Student: How does a small helical binder engage a surface that mixes acidic side chains, hydrophobic groups and a glycine-rich loop? Charges need partners when they leave water, while nonpolar groups need a close fit.

The target is a glutaredoxin from Bifidobacteriaceae: MAKKLELFYKDDCPYCHKVMDFMDEHGISVEMCNVITDPANRERLLAVGGKGQVPCLFIDGEPLYESMDIIDFLAKEFSVDTTNGGASIGAGIGGGEAGGACSIDGDCH

The starting minibinder has 70 residues: SDAIQRFIQDALREVLRRGLTSEDELLRVFRRRYREYARRNGEGDISEEEFMYYYEYFRRWYRRIRRRAQ

In silico complex, binder last:
């Protein structure tokens, strides 16, 4: 049975972009939920996710935070081999191997 | 956050704020901000290949945003 996947994001988030680059490279599509342009997405992220940060992947409605954890999940779920670098487009930008997130209100870590 | 990631994010925010759309405009903003980043972080000249790697990352990100805004 396929899991329901929804990626909560904002446009100027580099970690969101990193997840989306990974998805594009490997032909992965999930439902995309912009938290800046759609207030319902913002409210759902805050109510269920609890942290107010992006990227956040909802897996059957349960939040998974941090860009590298999300990429690791997607790689396993879609049987993508990441052992030869694990790196995709943008590798080495923004701390390389470390995951990260941005607050929906601006700060990135 | 990584200084490289920050300068790219700042370049992205500038081109979006100013409504810039042409390749020449994107490249001009990106080159200027890269030089500022390099000066601030004590970095020397980089290879054309390295510069284009960062620019292509920036350009791909910009195009993703523009496609979704339609």

Tutor: It meets that surface with its first and third helices. Every structure here comes from a model, and every effect on binding is computed from it rather than measured. Each candidate is compared with the working design, the best so far.

Student: What happens with Arg13Trp + Arg68Lys?

Tutor: The pair is predicted to be very damaging. In helix 1, Arg13 forms a salt bridge with target Asp12, and in helix 3, Arg68 rests against target Met32. Tryptophan removes a charge and lysine shortens the reach, but the candidate has no reliable pose, and neither change can be blamed alone.

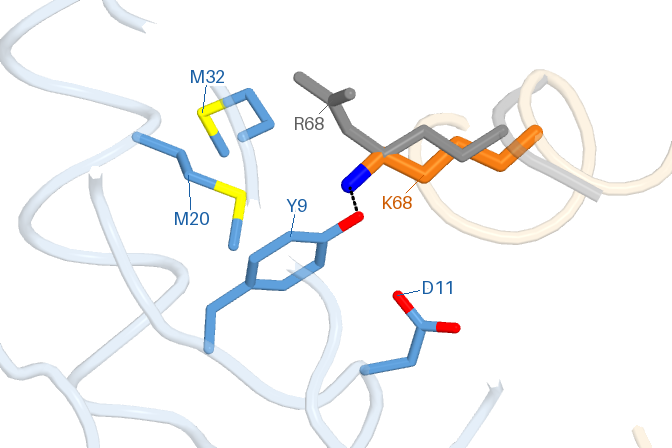
Arg68Lys, with the old side chain gray, the new one orange, and target Tyr9, Asp11, Met20 and Met32 blue. Only one of the repeated predictions is pictured each time, with dashes for its possible hydrogen bonds; only those that persist from model to model count as bonds in the text.

Student: And Asp2Val + Ile65Glu?

Tutor: The calculation strongly disfavors it. Asp2, in a binder loop, only grazes target Gly95, while Ile65 in helix 3 lies against target Asp11. Glutamate might repel that aspartate, though no dependable placement emerges to confirm this.

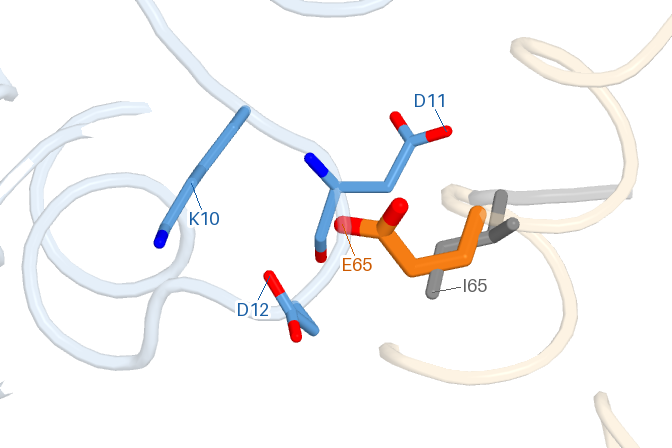
Ile65Glu overlaid on the earlier pose, beside target Lys10, Asp11 and Asp12.

Student: What about Ser47Asn?

Tutor: It is predicted to be helpful, and it joins the working design. Neither side chain at this loop position touches the target consistently, so the contacts do not explain the gain.

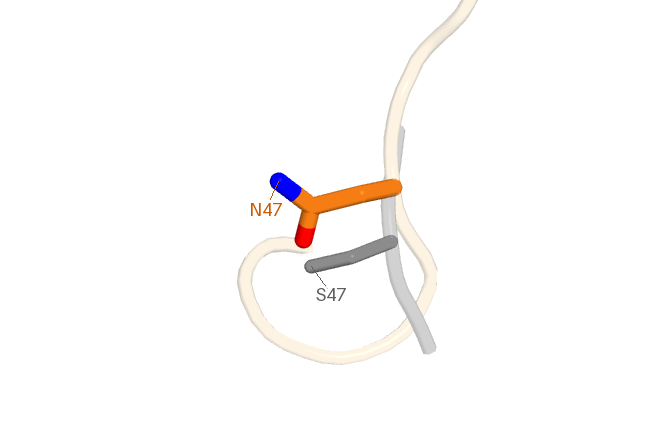
Ser47Asn, with no target residue near enough to draw.

Student: How does Arg13Glu + Arg64Glu fare?

Tutor: It is predicted to be very harmful. Arg64, in helix 3, forms salt bridges with target Asp21 and Asp24, hydrogen-bonds to His17 and leans on Met20. Both changes put negative charge where an arginine faces aspartate, so repulsion may be why the binder cannot be placed confidently.

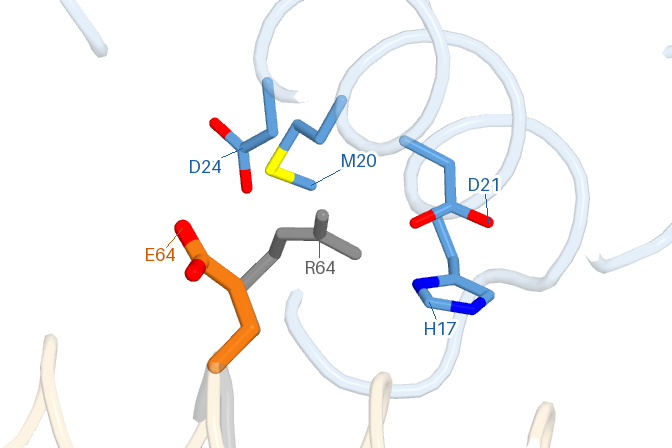
Arg64Glu overlaid on the earlier pose, with target His17, Met20, Asp21 and Asp24.

Student: And Tyr57Phe + Arg64Glu?

Tutor: This too is strongly disfavored, and its pose is uncertain. Tyr57 in helix 3 sits against target His17, Gly90 and Ile93. Phenylalanine keeps the ring, making the charge reversal at 64 the likelier culprit, but the pair cannot establish that.

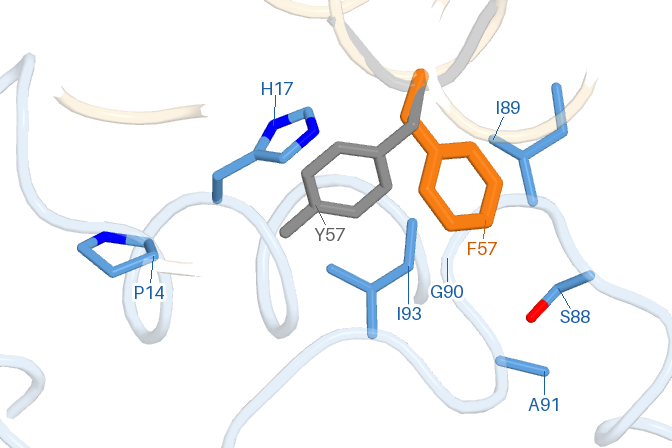
Tyr57Phe overlaid on the earlier pose, near target His17, Gly90 and Ile93.

Student: What does Gln9Asp + Tyr54Leu do?

Tutor: The prediction is that it is severely damaging. Gln9 in helix 1 hydrogen-bonds to the backbone of target Asp12, and Tyr54 in helix 3 touches target Ile93. Aspartate lacks glutamine's hydrogen-bond donor and leucine offers less surface than tyrosine. Either could matter, and no trustworthy pose separates them.

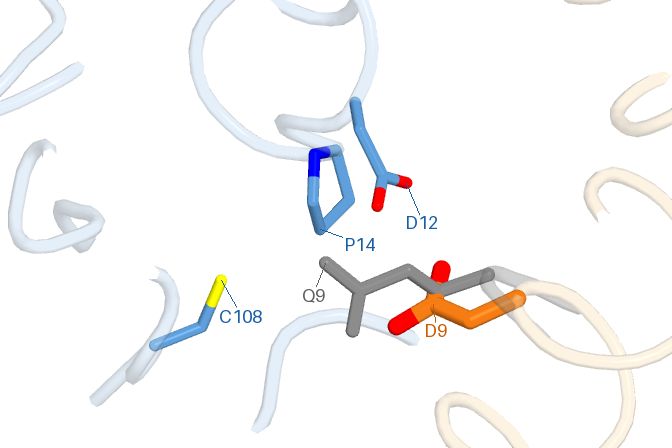
Gln9Asp beside target Asp12, Pro14 and Cys108.

Student: How about Gln5Met + Trp61Phe?

Tutor: That pair is predicted to be highly advantageous, and both changes are carried forward. In helix 1, Met5 gives up glutamine's hydrogen bond to target Tyr15, keeps the packing against Pro14, Tyr15 and Gly94, and adds Ile93. In helix 3, Phe61 retains target Pro14 and His17 but loses tryptophan's contacts with Asp12 and Cys13 and its bond to the Asp11 backbone.

The binder also shifts. Its Asp2 reaches target Tyr15 and His109, and its Arg6 meets target Cys108, while its Tyr53 lets go of target Ala91 and Ile93. Nonpolar side chains may fit better around the proline, though the credit belongs to the pair.

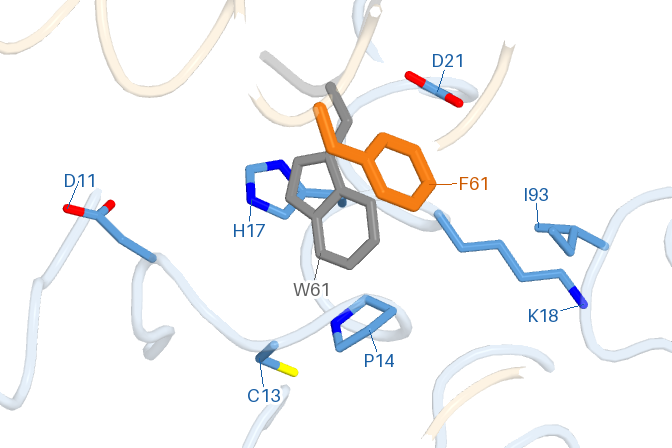
Trp61Phe among target Asp11, Cys13, Pro14, His17 and Ile93.

Student: What comes of Arg13Lys + Arg64Val?

Tutor: It is heavily disfavored by the calculation, with no reliable pose. In the working design, Arg13 bridges target Asp12 and Asp107, and Arg64 still bridges Asp21 and Asp24. Lysine preserves a positive charge, but valine has neither charge nor reach, which may be the greater loss.

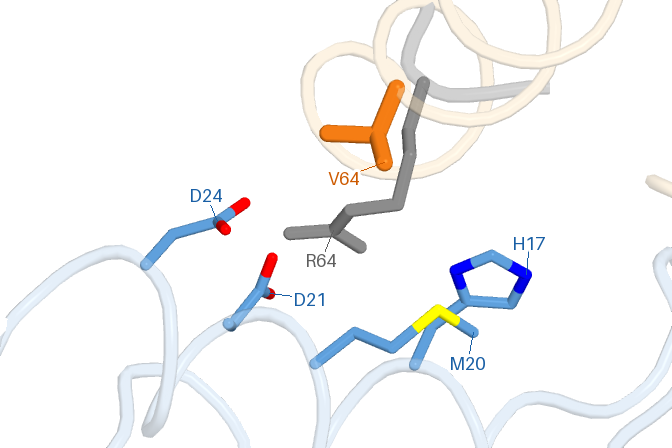
Arg64Val facing target His17, Met20, Asp21 and Asp24.

Student: And Tyr53Lys + Tyr54Asp?

Tutor: Together they are predicted to be very harmful. Tyr53 only brushes the target, and Lys53 makes no lasting contact. Asp54 keeps touching target Ile93, adds Gly92 and even hydrogen-bonds to the Ile93 backbone. That bond perhaps cannot repay the cost of replacing a ring with a charge beside a hydrophobic side chain.

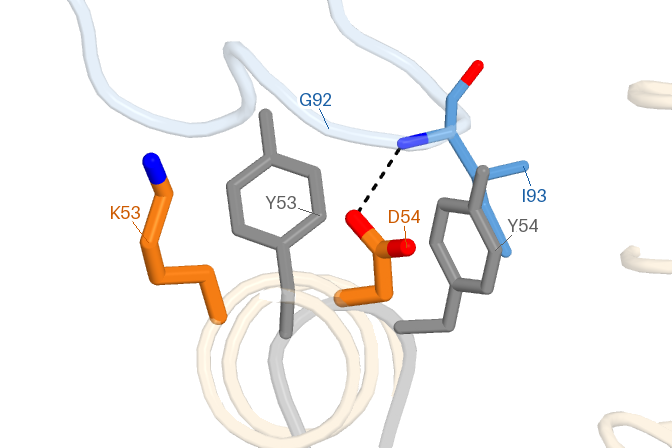
Tyr53Lys + Tyr54Asp beside target Gly92 and Ile93.

Student: What about Gln9Met + Tyr57Arg?

Tutor: The calculation strongly disfavors this candidate and cannot place it with confidence. Gln9 now hydrogen-bonds to the target backbone at Asp12, Gly106 and Cys108, which methionine cannot reproduce. Tyr57 packs against target Ile93 and bonds to its backbone, so arginine may also bring unwelcome charge there.

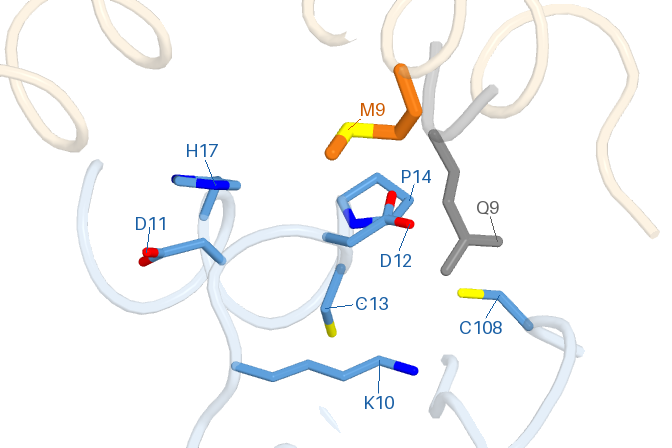
Gln9Met near target Asp12, Pro14 and Cys108.

Student: How does Arg13Lys + Ile65Tyr compare?

Tutor: It is predicted to be very damaging. Lys13 hardly reaches target Asp12 and loses both of arginine's salt bridges. Tyr65 keeps target Asp11 but trades His17 for Asp12, while binder Ile8 loses target Pro14 and Ile93. Other contacts form, so the cost may lie in rearranged packing as much as in lost bridges.

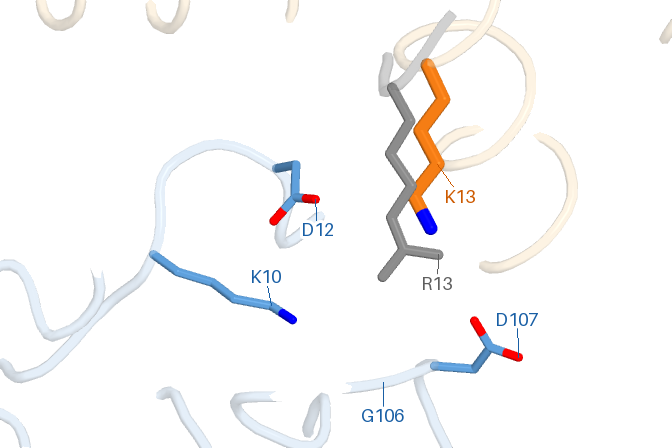
Arg13Lys with target Lys10, Asp12, Gly106 and Asp107.

Student: And Tyr53Trp + Phe61Pro?

Tutor: This pair is strongly disfavored. Trp53, like the tyrosine, only skims target Ile93. Pro61 keeps target His17 but loses the ring's contact with Pro14. Proline also lacks the backbone NH that a helix uses, so it may distort helix 3.

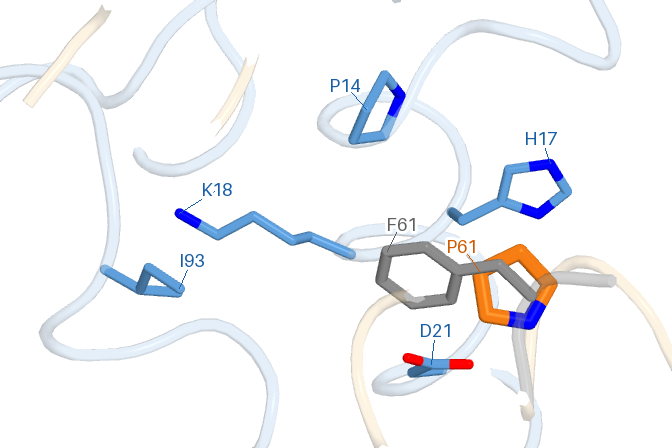
Phe61Pro near target Pro14, His17 and Ile93.

Student: What happens with Asp2Asn + Arg13Ser?

Tutor: The calculation favors it, and both changes enter the working design. Asn2 keeps the hydrogen bond to target Tyr15 but leaves His109. Ser13 scarcely touches target Asp12, giving up two salt bridges and a bond to the Gly106 backbone, but it also removes a positive charge near target Lys10. Elsewhere, binder Phe61 gains target Ile93, and binder Tyr57 gains Gly92. Less repulsion or better packing might explain the gain. Either way, the Arg13 bridges appear dispensable in this combination.

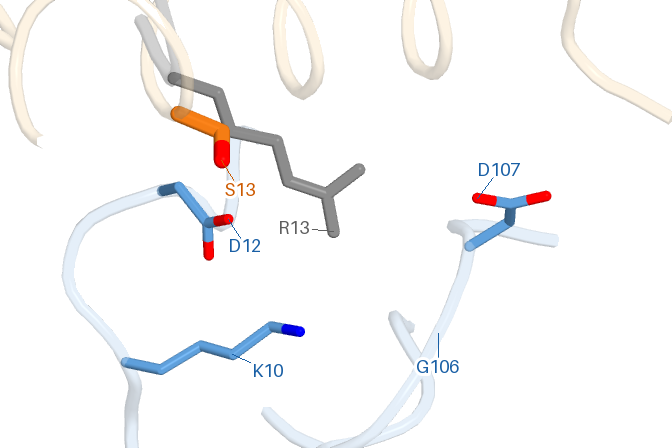
Arg13Ser with target Lys10, Asp12, Gly106 and Asp107.

Student: What does Arg64Val do alone?

Tutor: By itself it is predicted to be severely harmful, leaving no dependable pose. Short, nonpolar valine cannot replace the salt bridges to target Asp21 and Asp24 or the hydrogen bond to His17. Here the loss can be assigned to position 64.

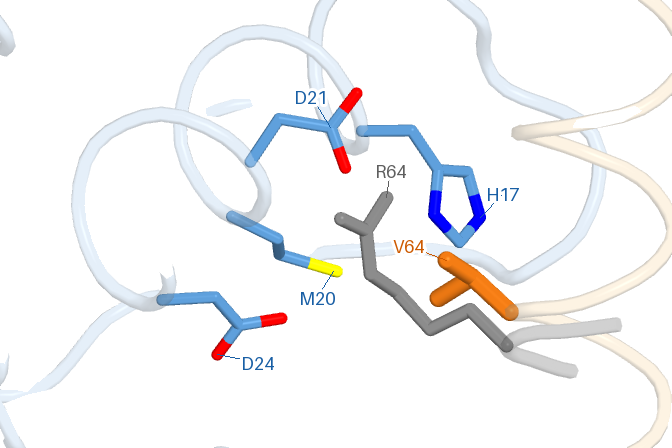
Arg64Val beside target His17, Met20, Asp21 and Asp24.

Student: And Arg64Tyr?

Tutor: Tyrosine is also strongly disfavored, and the placement is again uncertain. It is large and can donate a hydrogen bond, but brings no positive charge to the target's two aspartates. Size and polarity seem insufficient here.

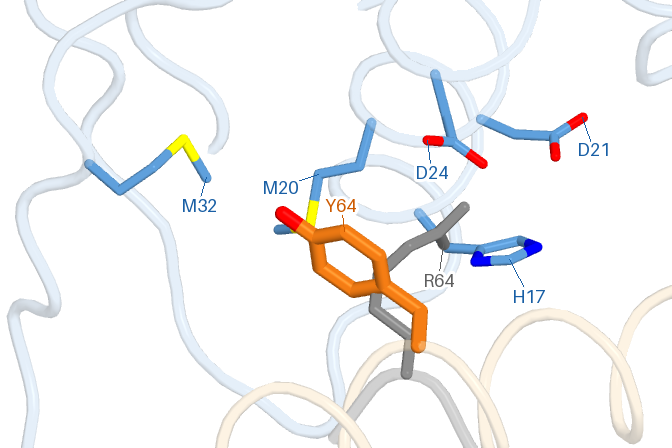
Arg64Tyr with target His17, Met20, Asp21, Asp24 and Met32.

Student: How about Tyr57Leu + Arg68Ile?

Tutor: That candidate is predicted to be highly damaging. Leu57 only grazes target Gly92 and Ile93, where tyrosine packs, and Ile68 loses target Met32 and just brushes Tyr9. Binder Tyr53 picks up Gly92, but binder Tyr54 loses Ile93, and Gln9 loses its bond to target Cys108. Both replacements may be too short.

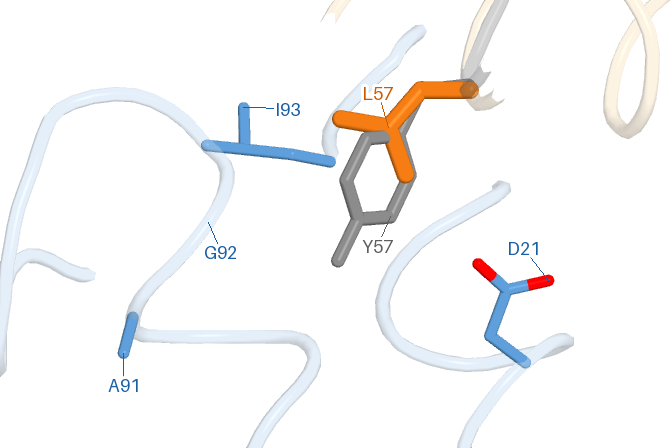
Tyr57Leu near target Ala91, Gly92 and Ile93.

Student: What about Leu12Tyr?

Tutor: It is predicted to be harmful, though less severely. In helix 1, Leu12 touches only target Asp12, whereas tyrosine also reaches Cys13, Pro14 and His17. Binder Arg68 gains a salt bridge to target Asp11, but binder Phe61 loses Pro14, and Arg60 loses its bridge to target Asp21. The new ring may compete for space that Phe61 already uses well.

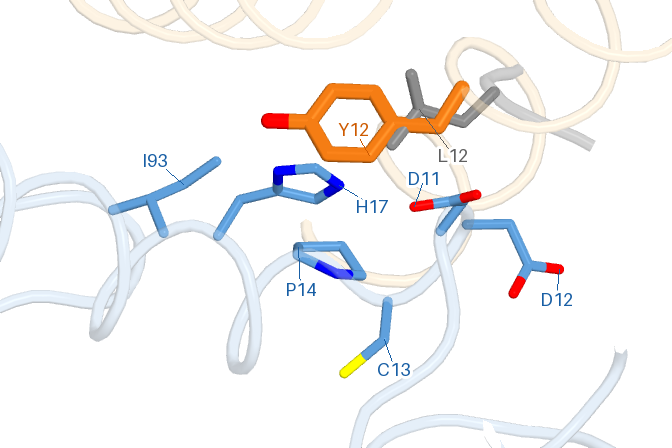
Leu12Tyr among target Asp12, Cys13, Pro14 and His17.

Student: And Tyr57Phe + Arg64Lys?

Tutor: The calculation strongly disfavors the pair and finds no reliable pose. Phenylalanine keeps a ring for target Gly92 and Ile93, and lysine keeps the charge. Its single amino group may fail to span target His17, Asp21 and Asp24 as arginine's broad guanidinium does. However, Tyr57Phe never appears alone, so the missing hydroxyl could contribute.

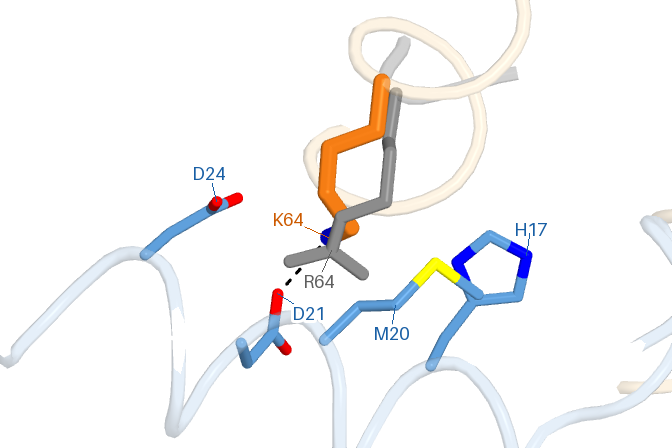
Arg64Lys facing target His17, Met20, Asp21 and Asp24.

Student: Which design comes out best overall?

Tutor: The one carrying Asp2Asn + Gln5Met + Arg13Ser + Ser47Asn + Trp61Phe. The calculation strongly favors it over the start, and its interface is predicted with confidence.

Its sequence is: SNAIMRFIQDALSEVLRRGLTSEDELLRVFRRRYREYARRNGEGDINEEEFMYYYEYFRRFYRRIRRRAQ

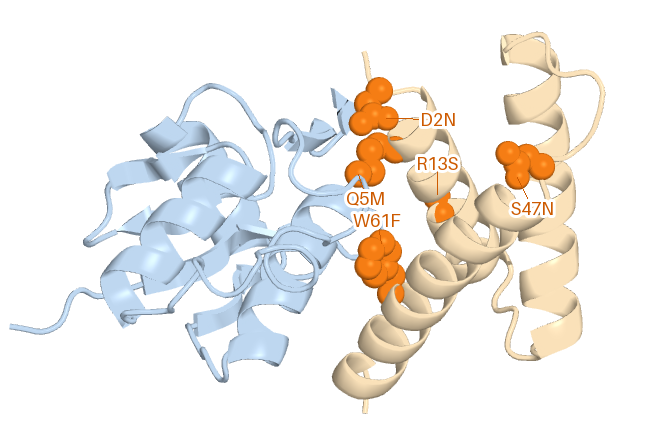
The final complex, with the target pale blue, the binder pale orange and the side chains that differ from the start as orange spheres.

Student: So what does this target want from a binder?

Tutor: The predictions favor a nonpolar center with well-placed polar groups around it. Binder Met5 and Phe61, introduced together, both cover target Pro14 and Ile93, and binder Tyr54 and Tyr57 add rings against Ile93. The clearest single preference is arginine at binder position 64, facing target His17, Asp21 and Asp24, with binder Arg60 also pairing with Asp21.

Other contacts look useful but are never tested singly. Binder Gln9 offers an amide to the target backbone at Gly106 and Cys108, Asn2 hydrogen-bonds to target Tyr15, Ile65 lies against target Asp11 and His17, and the long Arg68 reaches target Met32. Position 13 can be a small serine, at least alongside Asn2.

The predictions argue against replacing Arg64 or crowding position 12 with tyrosine. Less directly, the paired changes warn against charges beside target Ile93, new acids facing the target's aspartates, and proline within helix 3. Extra contacts alone are a poor guide, since the favored changes give up some hydrogen bonds and salt bridges, while several disfavored candidates gain new ones.